Mutating an antibody Fv against an acyl-CoA-binding domain protein

The target is acyl-CoA-binding domain-containing protein 5-like, from Eumetazoa, and the sequence may be just one domain of it. The site is an exposed loop, carrying an arginine and two aromatic residues, together with the neighbouring helices.

Target sequence: MPNLLSHPGSFQPTNEMMLKFYGFYKQATEGPCKLSRPGFWDPIGRYKWDAWSSLGDMTKEEAMIAYVEEIKKFIYLVDLVYL

Starting Fv: VH: EVKLEESGGGLVQPGGSMKLSCAASGFTSALPYVDWVRQSPEKGLEWVAEIYQTPFGSAIHYAESVKGRFTVSRDDSKSSVYLQMNSLRAEDTGIYYCSGMDFLYWGQGTLVTVSA VL: QVVLTQSPGIMSASPGEKVTITCSASSSLDYIYWFQQKPGTSPKLWIYSTSKLASGVPARFRGSGSGTSYSLTISRMEAEDAATYYCQQFESYPFTFGGGTKLEIK

A model of the two together, with the target as the first chain:
């Protein structure tokens, strides 16, 4: 996948979009989450865990498709801003 | 004031059904995590189920002893979480608590008695 | 599943005595919770993240441990500390509690 953050200008994915990219990428490459759940005192770790763990038994292939589709949504938004 | 309150407990025969409610008040938004925990003299504290829903993910999980018989659901418009219990057994007897925010908040509990 | 074994099951302590309650895990954990419960009430979160005291918990309480071995210590027993204490893990499903330690005042 091309690196969308290398586009000229200042448009960036939201934190929600970045966590979706992270979750789908981890599921696609490693399968279901096996990490220990971080506690509330580590909120960033918990958000990442939630994004990955909530995908459940989604297959690696399904996760790769979802990753690509989510990237396409971001590319569409970037096109709208620069038009 | 933040508060959780369970209701719906009572006496039920084996094989019967019962629905528990957990009402949350004093929170500015729906609780992202709610767990059901039960307590009996024989088994002590026993985790039953968790439902979570955040912008970053959602899931429902059950203890093996209740899987297929219990169903958790939520209604954010009523700030409530529910535990539907079917095919009840004597070993399901106990005080049922709802707990929120990684077990930080607990309700007062509601007694469920499964007896012939 | 991770089994938590607490020791002792029941103990007594005089005012001013040091109290230590242990929680042994069947596999390595990153953190645990401790709860205090008095008769007729719900459990209260007492210690979180292994060693951090919940709001309102007296400074005489201390949590420690790592891996498979954890403890709750009271430096000087007070009458109000008489309760049942439970350890808990919730880092992997199914979440589990220890069997509890009933602490009585002599």
């Amino acid at each position: 996948m091309p690196n969308l953050l290398s586009h000229p200008g200042s448009f960036q994915p939201t934190n929600e979009m970045m966590l979706k990219f992270y979750g789908f990428y981890k599921q696609a490459t490693e399968g279901p989450c096996k990490l220990s759940r971080p506690g509330f005192w580590d909120p960033i770790g918990r958000y990442k865990w939630d994004a990955w763990s909530s995908l459940g038994d989604m297959t690696k292939e399904e996760a790769m498709i979802a990753y690509v589709e989510e990237i396409k949504k971001f590319i569409y938004l970037v096109d709208l801003v620069y038009l | 004031e933040v508060k959780l309150e369970e209701s719906g407990g009572g006496l039920v025969q084996p094989g019967g059904s019962m629905k528990l409610s957990c009402a949350a008040s004093g929170f500015t938004s729906a609780l992202p995590y709610v767990d059901w925990v039960r307590q009996s003299p024989e088994k002590g504290l026993e985790w039953v189920a968790e439902i979570y829903q955040t912008p970053f993910g959602s899931a429902i999980h059950y203890a093996e002893s209740v899987k297929g018989r219990f169903t958790v659901s939520r209604d954010d418009s009523k700030s409530s979480v529910y535990l539907q219990m079917n095919s009840l057994r004597a070993e399901d007897t106990g005080i049922y608590y709802c707990s929120g925010m990684d077990f930080l908040y607990w309700g007062q509990g509601t007694l469920v008695t499964v007896s012939a | 599943q991770v089994v938590l074994t607490q020791s002792p099951g029941i103990m007594s302590a005089s005012p001013g005595e040091k109290v230590t309650i242990t929680c042994s895990a069947s596999s390595s954990l990153d953190y645990i919770y401790w709860f205090q419960q008095k008769p007729g009430t719900s459990p209260k979160l007492w210690i979180y993240s292994t060693s951090k005291l919940a709001s309102g918990v007296p400074a005489r309480f201390r949590g420690s441990g790592s891996g498979t071995s954890y403890s709750l210590t009271i430096s000087r027993m007070e009458a109000e500390d008489a309760a049942t204490y439970y350890c808990q893990q919730f880092e992997s499903y199914p979440f589990t509690f220890g069997g509890g330690t009933k602490l009585e005042i002599k």

Numbering runs sequentially along each chain, and binder residues are marked heavy or light. The interfaces are computed models, and every binding effect is predicted from them rather than measured.

At the start, heavy E50 and heavy D102 form salt bridges with target R37, and heavy D102 also pairs with target R46. Light Y31, Y33, Y48 and S49 gather around target W41, while heavy F56 lies against the helices.

1. For light Y31E with light S49F, the predicted binding outlook is strongly negative. In the parent, light Y31 hydrogen-bonds to the backbone of target R37 and lies against R37, P38 and W41, while light S49 hydrogen-bonds to the same tryptophan. Both mutations remove those hydroxyls, but the candidate cannot be placed reliably, and their effects cannot be separated.

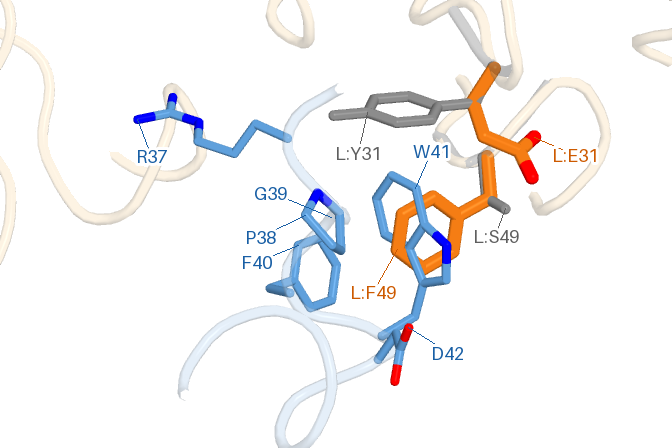
Light Y31E and S49F laid onto the parent's pose by target R37 to D42, with old side chains gray, new ones orange and target residues blue. Here and below, any dashes link polar atoms that lie close in one sampled model; a bond that most other predictions lack is treated as absent in the text.

2. Heavy E50G with heavy G57A is under evaluation, and the result is predicted to be a far looser binder than the parent. Glycine cannot keep the salt bridge from heavy E50 to target R37, whereas heavy G57 only grazes target D50 and S54. I suspect the lost charge, though the mutations come together and the pose is uncertain.

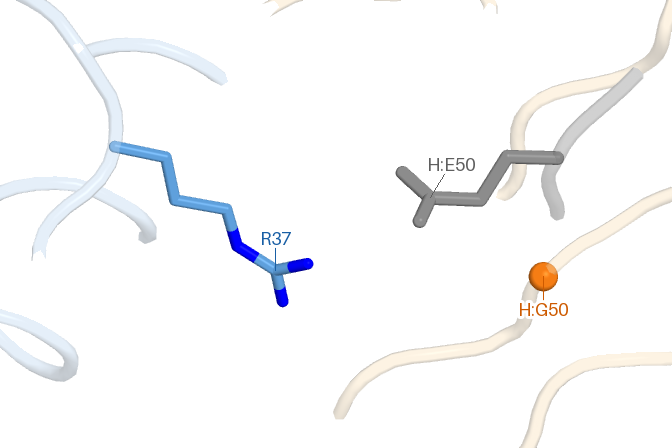
Heavy E50G beside target R37.

3. On this prediction, heavy F56R would make binding weaker. The parent's phenylalanine, in CDR-H2, rests on target E16, L19 and Y47. Arginine might in principle pair with that glutamate, but no dependable pose emerges, and the patch probably suits a nonpolar ring better.

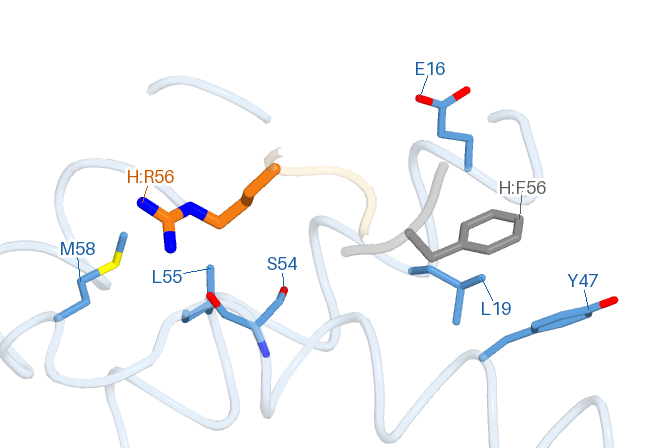
Heavy F56R laid onto the parent's pose near target E16, L19 and Y47.

4. The thing to know about heavy G57Y with light S49F is that the pair greatly weakens the predicted interaction. Rings replace a glycine near target D50 and S54 and a serine bonded to target W41. Crowding is conceivable at either spot, but without a trustworthy pose I cannot say which matters.

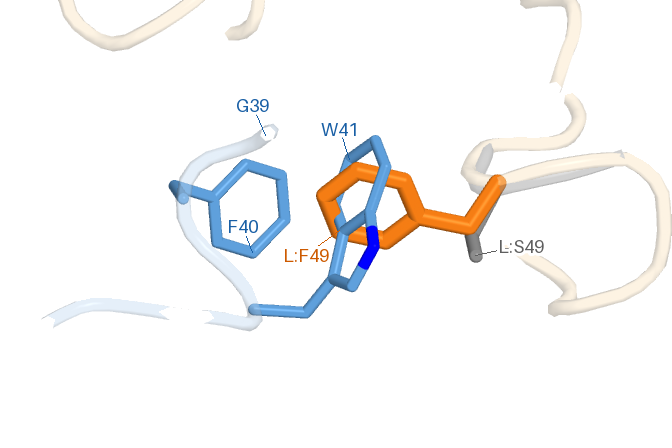
Light S49F laid onto the parent's pose by target G39, F40 and W41.

5. If light S49Y is tested, it should come out level with the parent. Tyrosine keeps the contact with target W41 but loses the hydrogen bond. Elsewhere, light E91 loses its backbone bond to target R37, while the gains include heavy L104 against target F40. So a ring can fit at this CDR-L2 position, although the mutation is not kept.

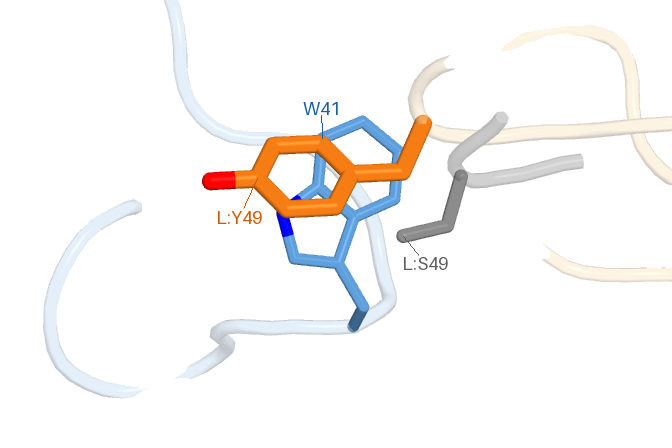
Light S49Y beside target W41.

6. If you make light Y33W, predicted binding goes down sharply. This CDR-L1 tyrosine sits against target W41, and with tryptophan there the complex has no reliable arrangement. The larger indole may simply not fit the space the phenol occupies.

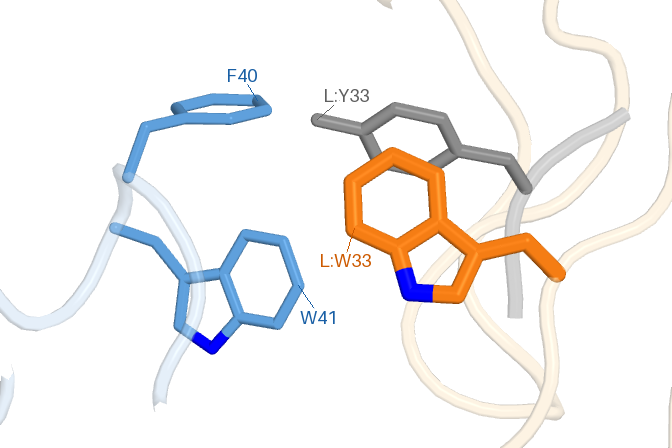
Light Y33W with target F40 and W41.

7. The binding outlook for heavy P55N is likely neutral, as modelled. The CDR-H2 proline only brushes target E16; asparagine makes fuller contact, and heavy Y33 comes against target R37. These additions bring no evident benefit, and the proline stays.

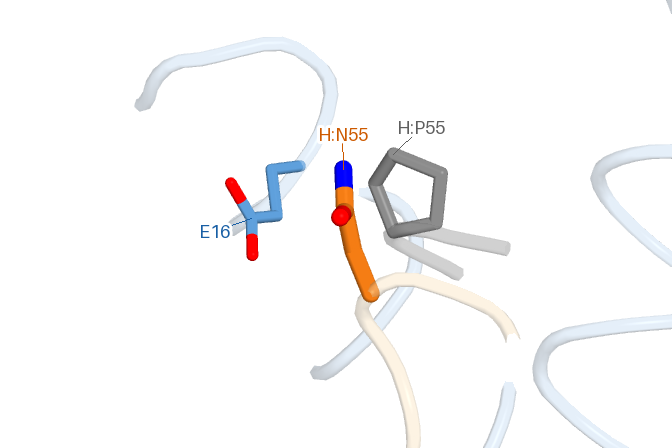
Heavy P55N next to target E16.

8. Next is light Y48L, and the candidate is expected to bind far more loosely than the parent. This framework tyrosine contacts both target F40 and W41, and the leucine version gives no convincing pose. A short, branched side chain probably cannot replace a flat ring across two aromatic partners.

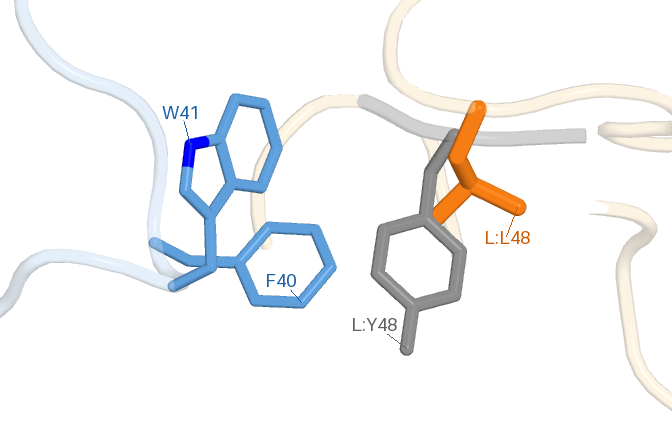
Light Y48L with target F40 and W41.

9. On this prediction, light Y31D would make binding little different. Aspartate gives up the tyrosine's contacts with target R37 and P38 and only skims W41. Across the interface, heavy T54 and P55 settle onto the helices as heavy F56 leaves target E16 and L19, which may compensate. The parent stands, but its light Y31 ring appears dispensable.

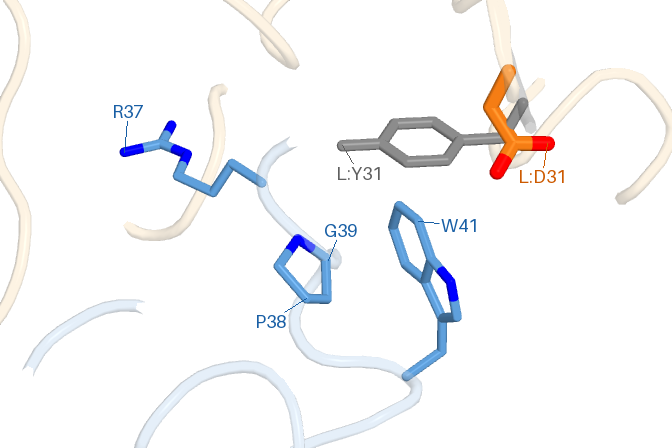
Light Y31D near target R37, P38, G39 and W41.

10. The point about heavy E50Y is that it severely weakens the modelled interaction. Tyrosine cannot form the glutamate's salt bridge to target R37, and the pose becomes uncertain. Candidates with a tiny and a bulky neutral residue here both fare badly, which suggests that the charge is what counts.

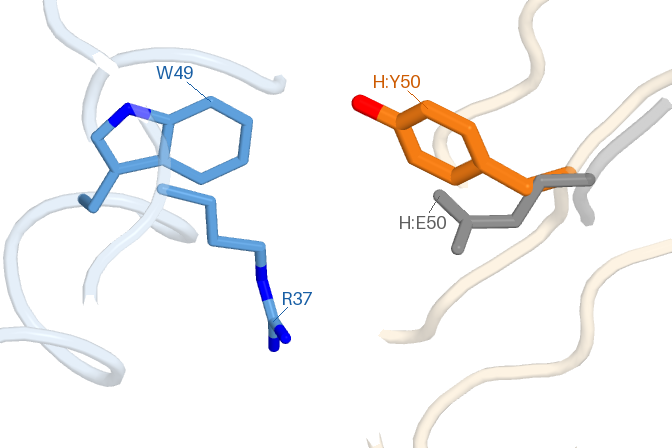
Heavy E50Y with target R37 and W49.

11. Put to the test, heavy G57T should finish about even with the parent. Threonine rests on target S54, which glycine scarcely reaches. Light D30 gains a hydrogen bond to target S36, but the bonds from light S49 to target W41 and light E91 to target R37 go. It looks like an even trade, and glycine stays.

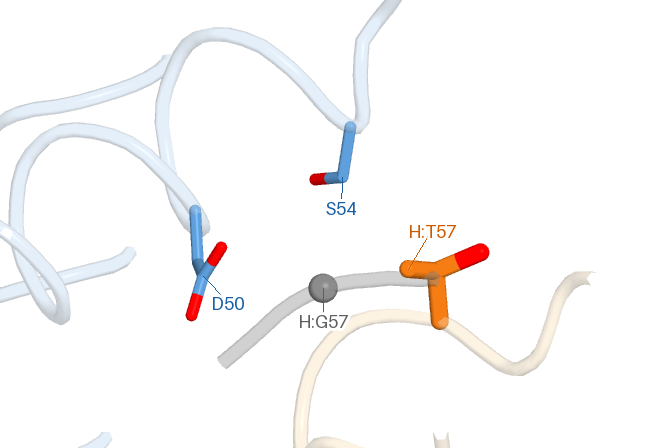
Heavy G57T near target D50 and S54.

12. If you make heavy Y52K, predicted binding stays put. The tyrosine lightly touches target W49, D50, S53 and S54. Lysine forms a salt bridge with target D50 but also brings its positive charge near target R37, so attraction and repulsion may cancel. The parent is unchanged.

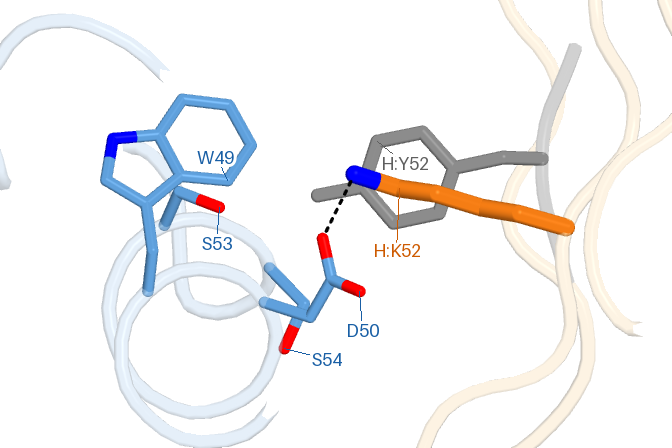
Heavy Y52K with target W49, D50, S53 and S54.

13. For light Y48W, the computed binding outlook is neutral. Tryptophan covers target F40 and W41 just as tyrosine does. Set beside the leucine result, this suggests that the position needs an aromatic face and that either ring will serve. Tyrosine is retained.

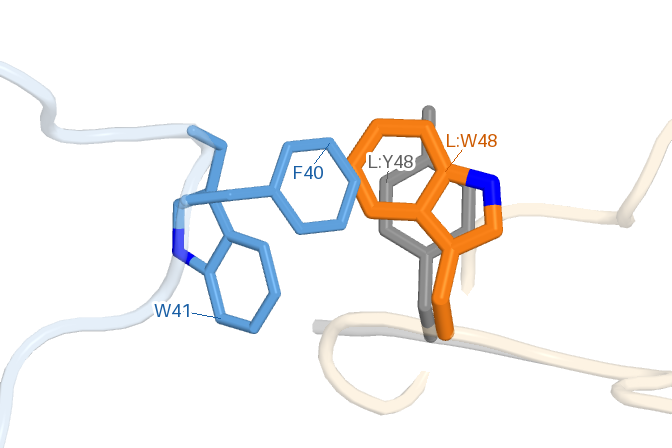
Light Y48W beside target F40 and W41.

14. Now it is light Y93W being evaluated, and the result is a tighter predicted binder than the parent. This CDR-L3 residue trades a hydrogen bond to target R37 for packing against target W49, and light D30 gains a hydrogen bond to target S36. Contact between the two indoles plausibly outweighs the lost bond. This candidate becomes the parent.

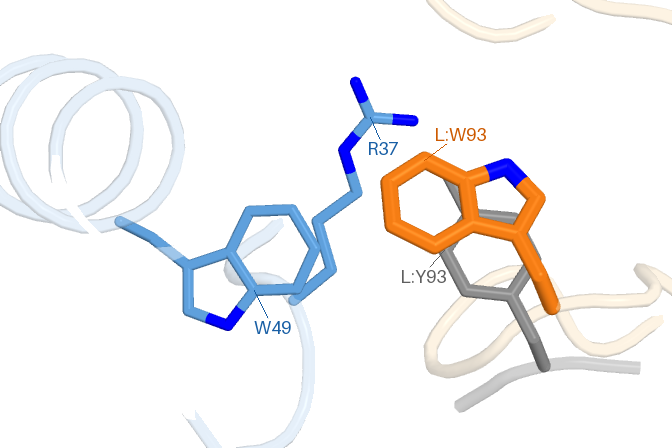
Light Y93W with target R37 and W49.

15. On this prediction, heavy F56W would make binding much weaker. In the current parent, the phenylalanine lies against target K20, F24, A51 and L55, a different seat from its starting one. Tryptophan keeps target K20 and A51 and picks up L19, but loses F24 and L55. It may be too large to sit as deeply in this mostly hydrophobic patch.

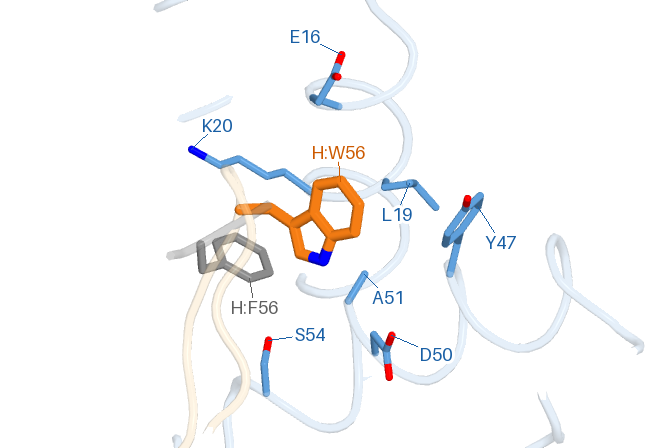
Heavy F56W among target residues including L19, K20, Y47 and A51.

16. What to know about light D30G with light Y31W is that the pair greatly weakens the computed interaction. Glycine loses the hydrogen bond to target S36, and tryptophan keeps target W41 but lets go of R37. Light Y31D also gives up target R37 at no evident cost, so that loss alone is a poor explanation, and neither mutation can be singled out.

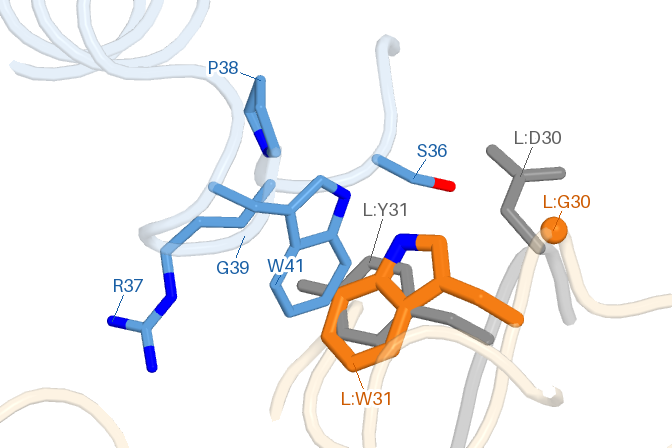
Light D30G and Y31W by target S36, R37, P38, G39 and W41.

17. If heavy Q53E with light S49M is tested, it should come out ahead of the parent. Heavy position 53 only grazes target D50, before and after. Methionine drops the serine's hydrogen bond but stays against target W41, while heavy L104 meets target F40 and light F90 meets target G39 and W41. Broader nonpolar packing may outweigh the losses, which include light E91's backbone bond to target R37. Neither mutation is tried alone, and both pass into the new parent.

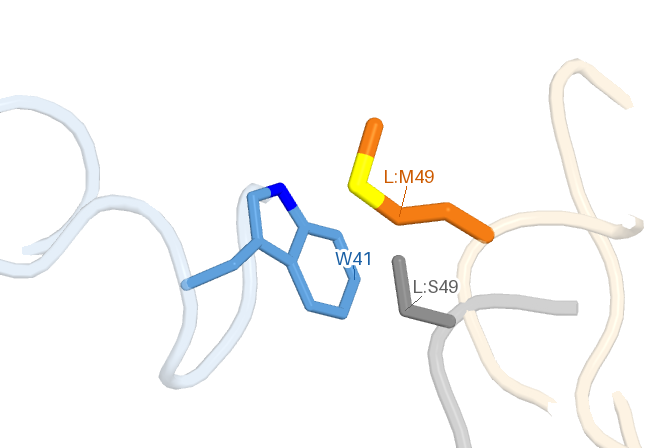
Light S49M beside target W41.

18. If you make light E91D, predicted binding goes up. The CDR-L3 glutamate touches and hydrogen-bonds to target S36, which the shorter aspartate hardly reaches. Contact with target G39 passes from light F90 to heavy D102. These contacts do not explain the gain, but the mutation is carried forward.

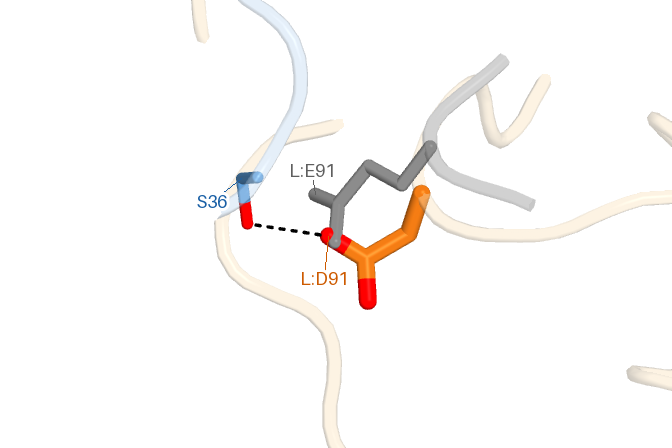
Light E91D next to target S36.

The best design is this last candidate, carrying heavy Q53E and light S49M, E91D and Y93W. It is predicted to bind far better than the start, with moderate confidence in the modelled interface.

Final Fv: VH: EVKLEESGGGLVQPGGSMKLSCAASGFTSALPYVDWVRQSPEKGLEWVAEIYETPFGSAIHYAESVKGRFTVSRDDSKSSVYLQMNSLRAEDTGIYYCSGMDFLYWGQGTLVTVSA VL: QVVLTQSPGIMSASPGEKVTITCSASSSLDYIYWFQQKPGTSPKLWIYMTSKLASGVPARFRGSGSGTSYSLTISRMEAEDAATYYCQQFDSWPFTFGGGTKLEIK

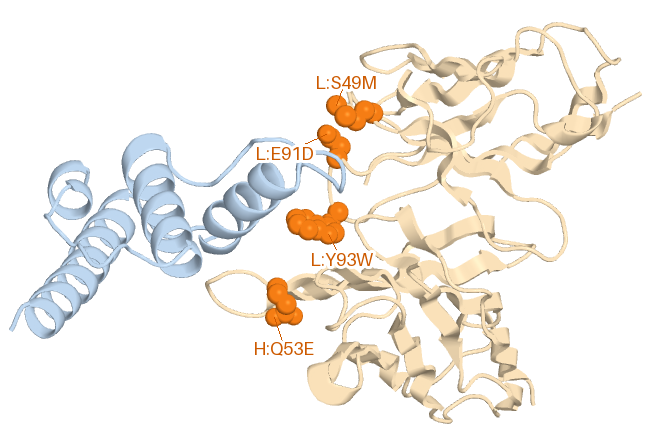
The whole final complex, with the target pale blue, the binder pale orange and side chains that differ from the start as orange spheres.

The predictions favor a binder that meets the target's arginines with acids and its exposed aromatics with rings. Heavy E50 and D102 should stay acidic to hold target R37, with heavy D102 also serving target R46 and heavy Y33 hydrogen-bonding to target D50. Around target F40 and W41, they favor tyrosine at light 33 and tyrosine or tryptophan at light 48. Light 49 can do without its hydrogen bond, and methionine there is favored in combination with heavy E53.

On the helices, the preferred residues are tryptophan at light 93, against target W49, and phenylalanine at heavy 56, against target F24, A51 and L55. Aspartate is preferred to glutamate at light 91, for reasons that remain unclear. Heavy 52, 55 and 57 and light 31 each tolerate a substitution without gaining from it. The changes to avoid, on these predictions, are neutralizing heavy E50, replacing the light 48 ring with leucine, putting arginine at heavy 56, and enlarging light Y33 or heavy F56 to tryptophan.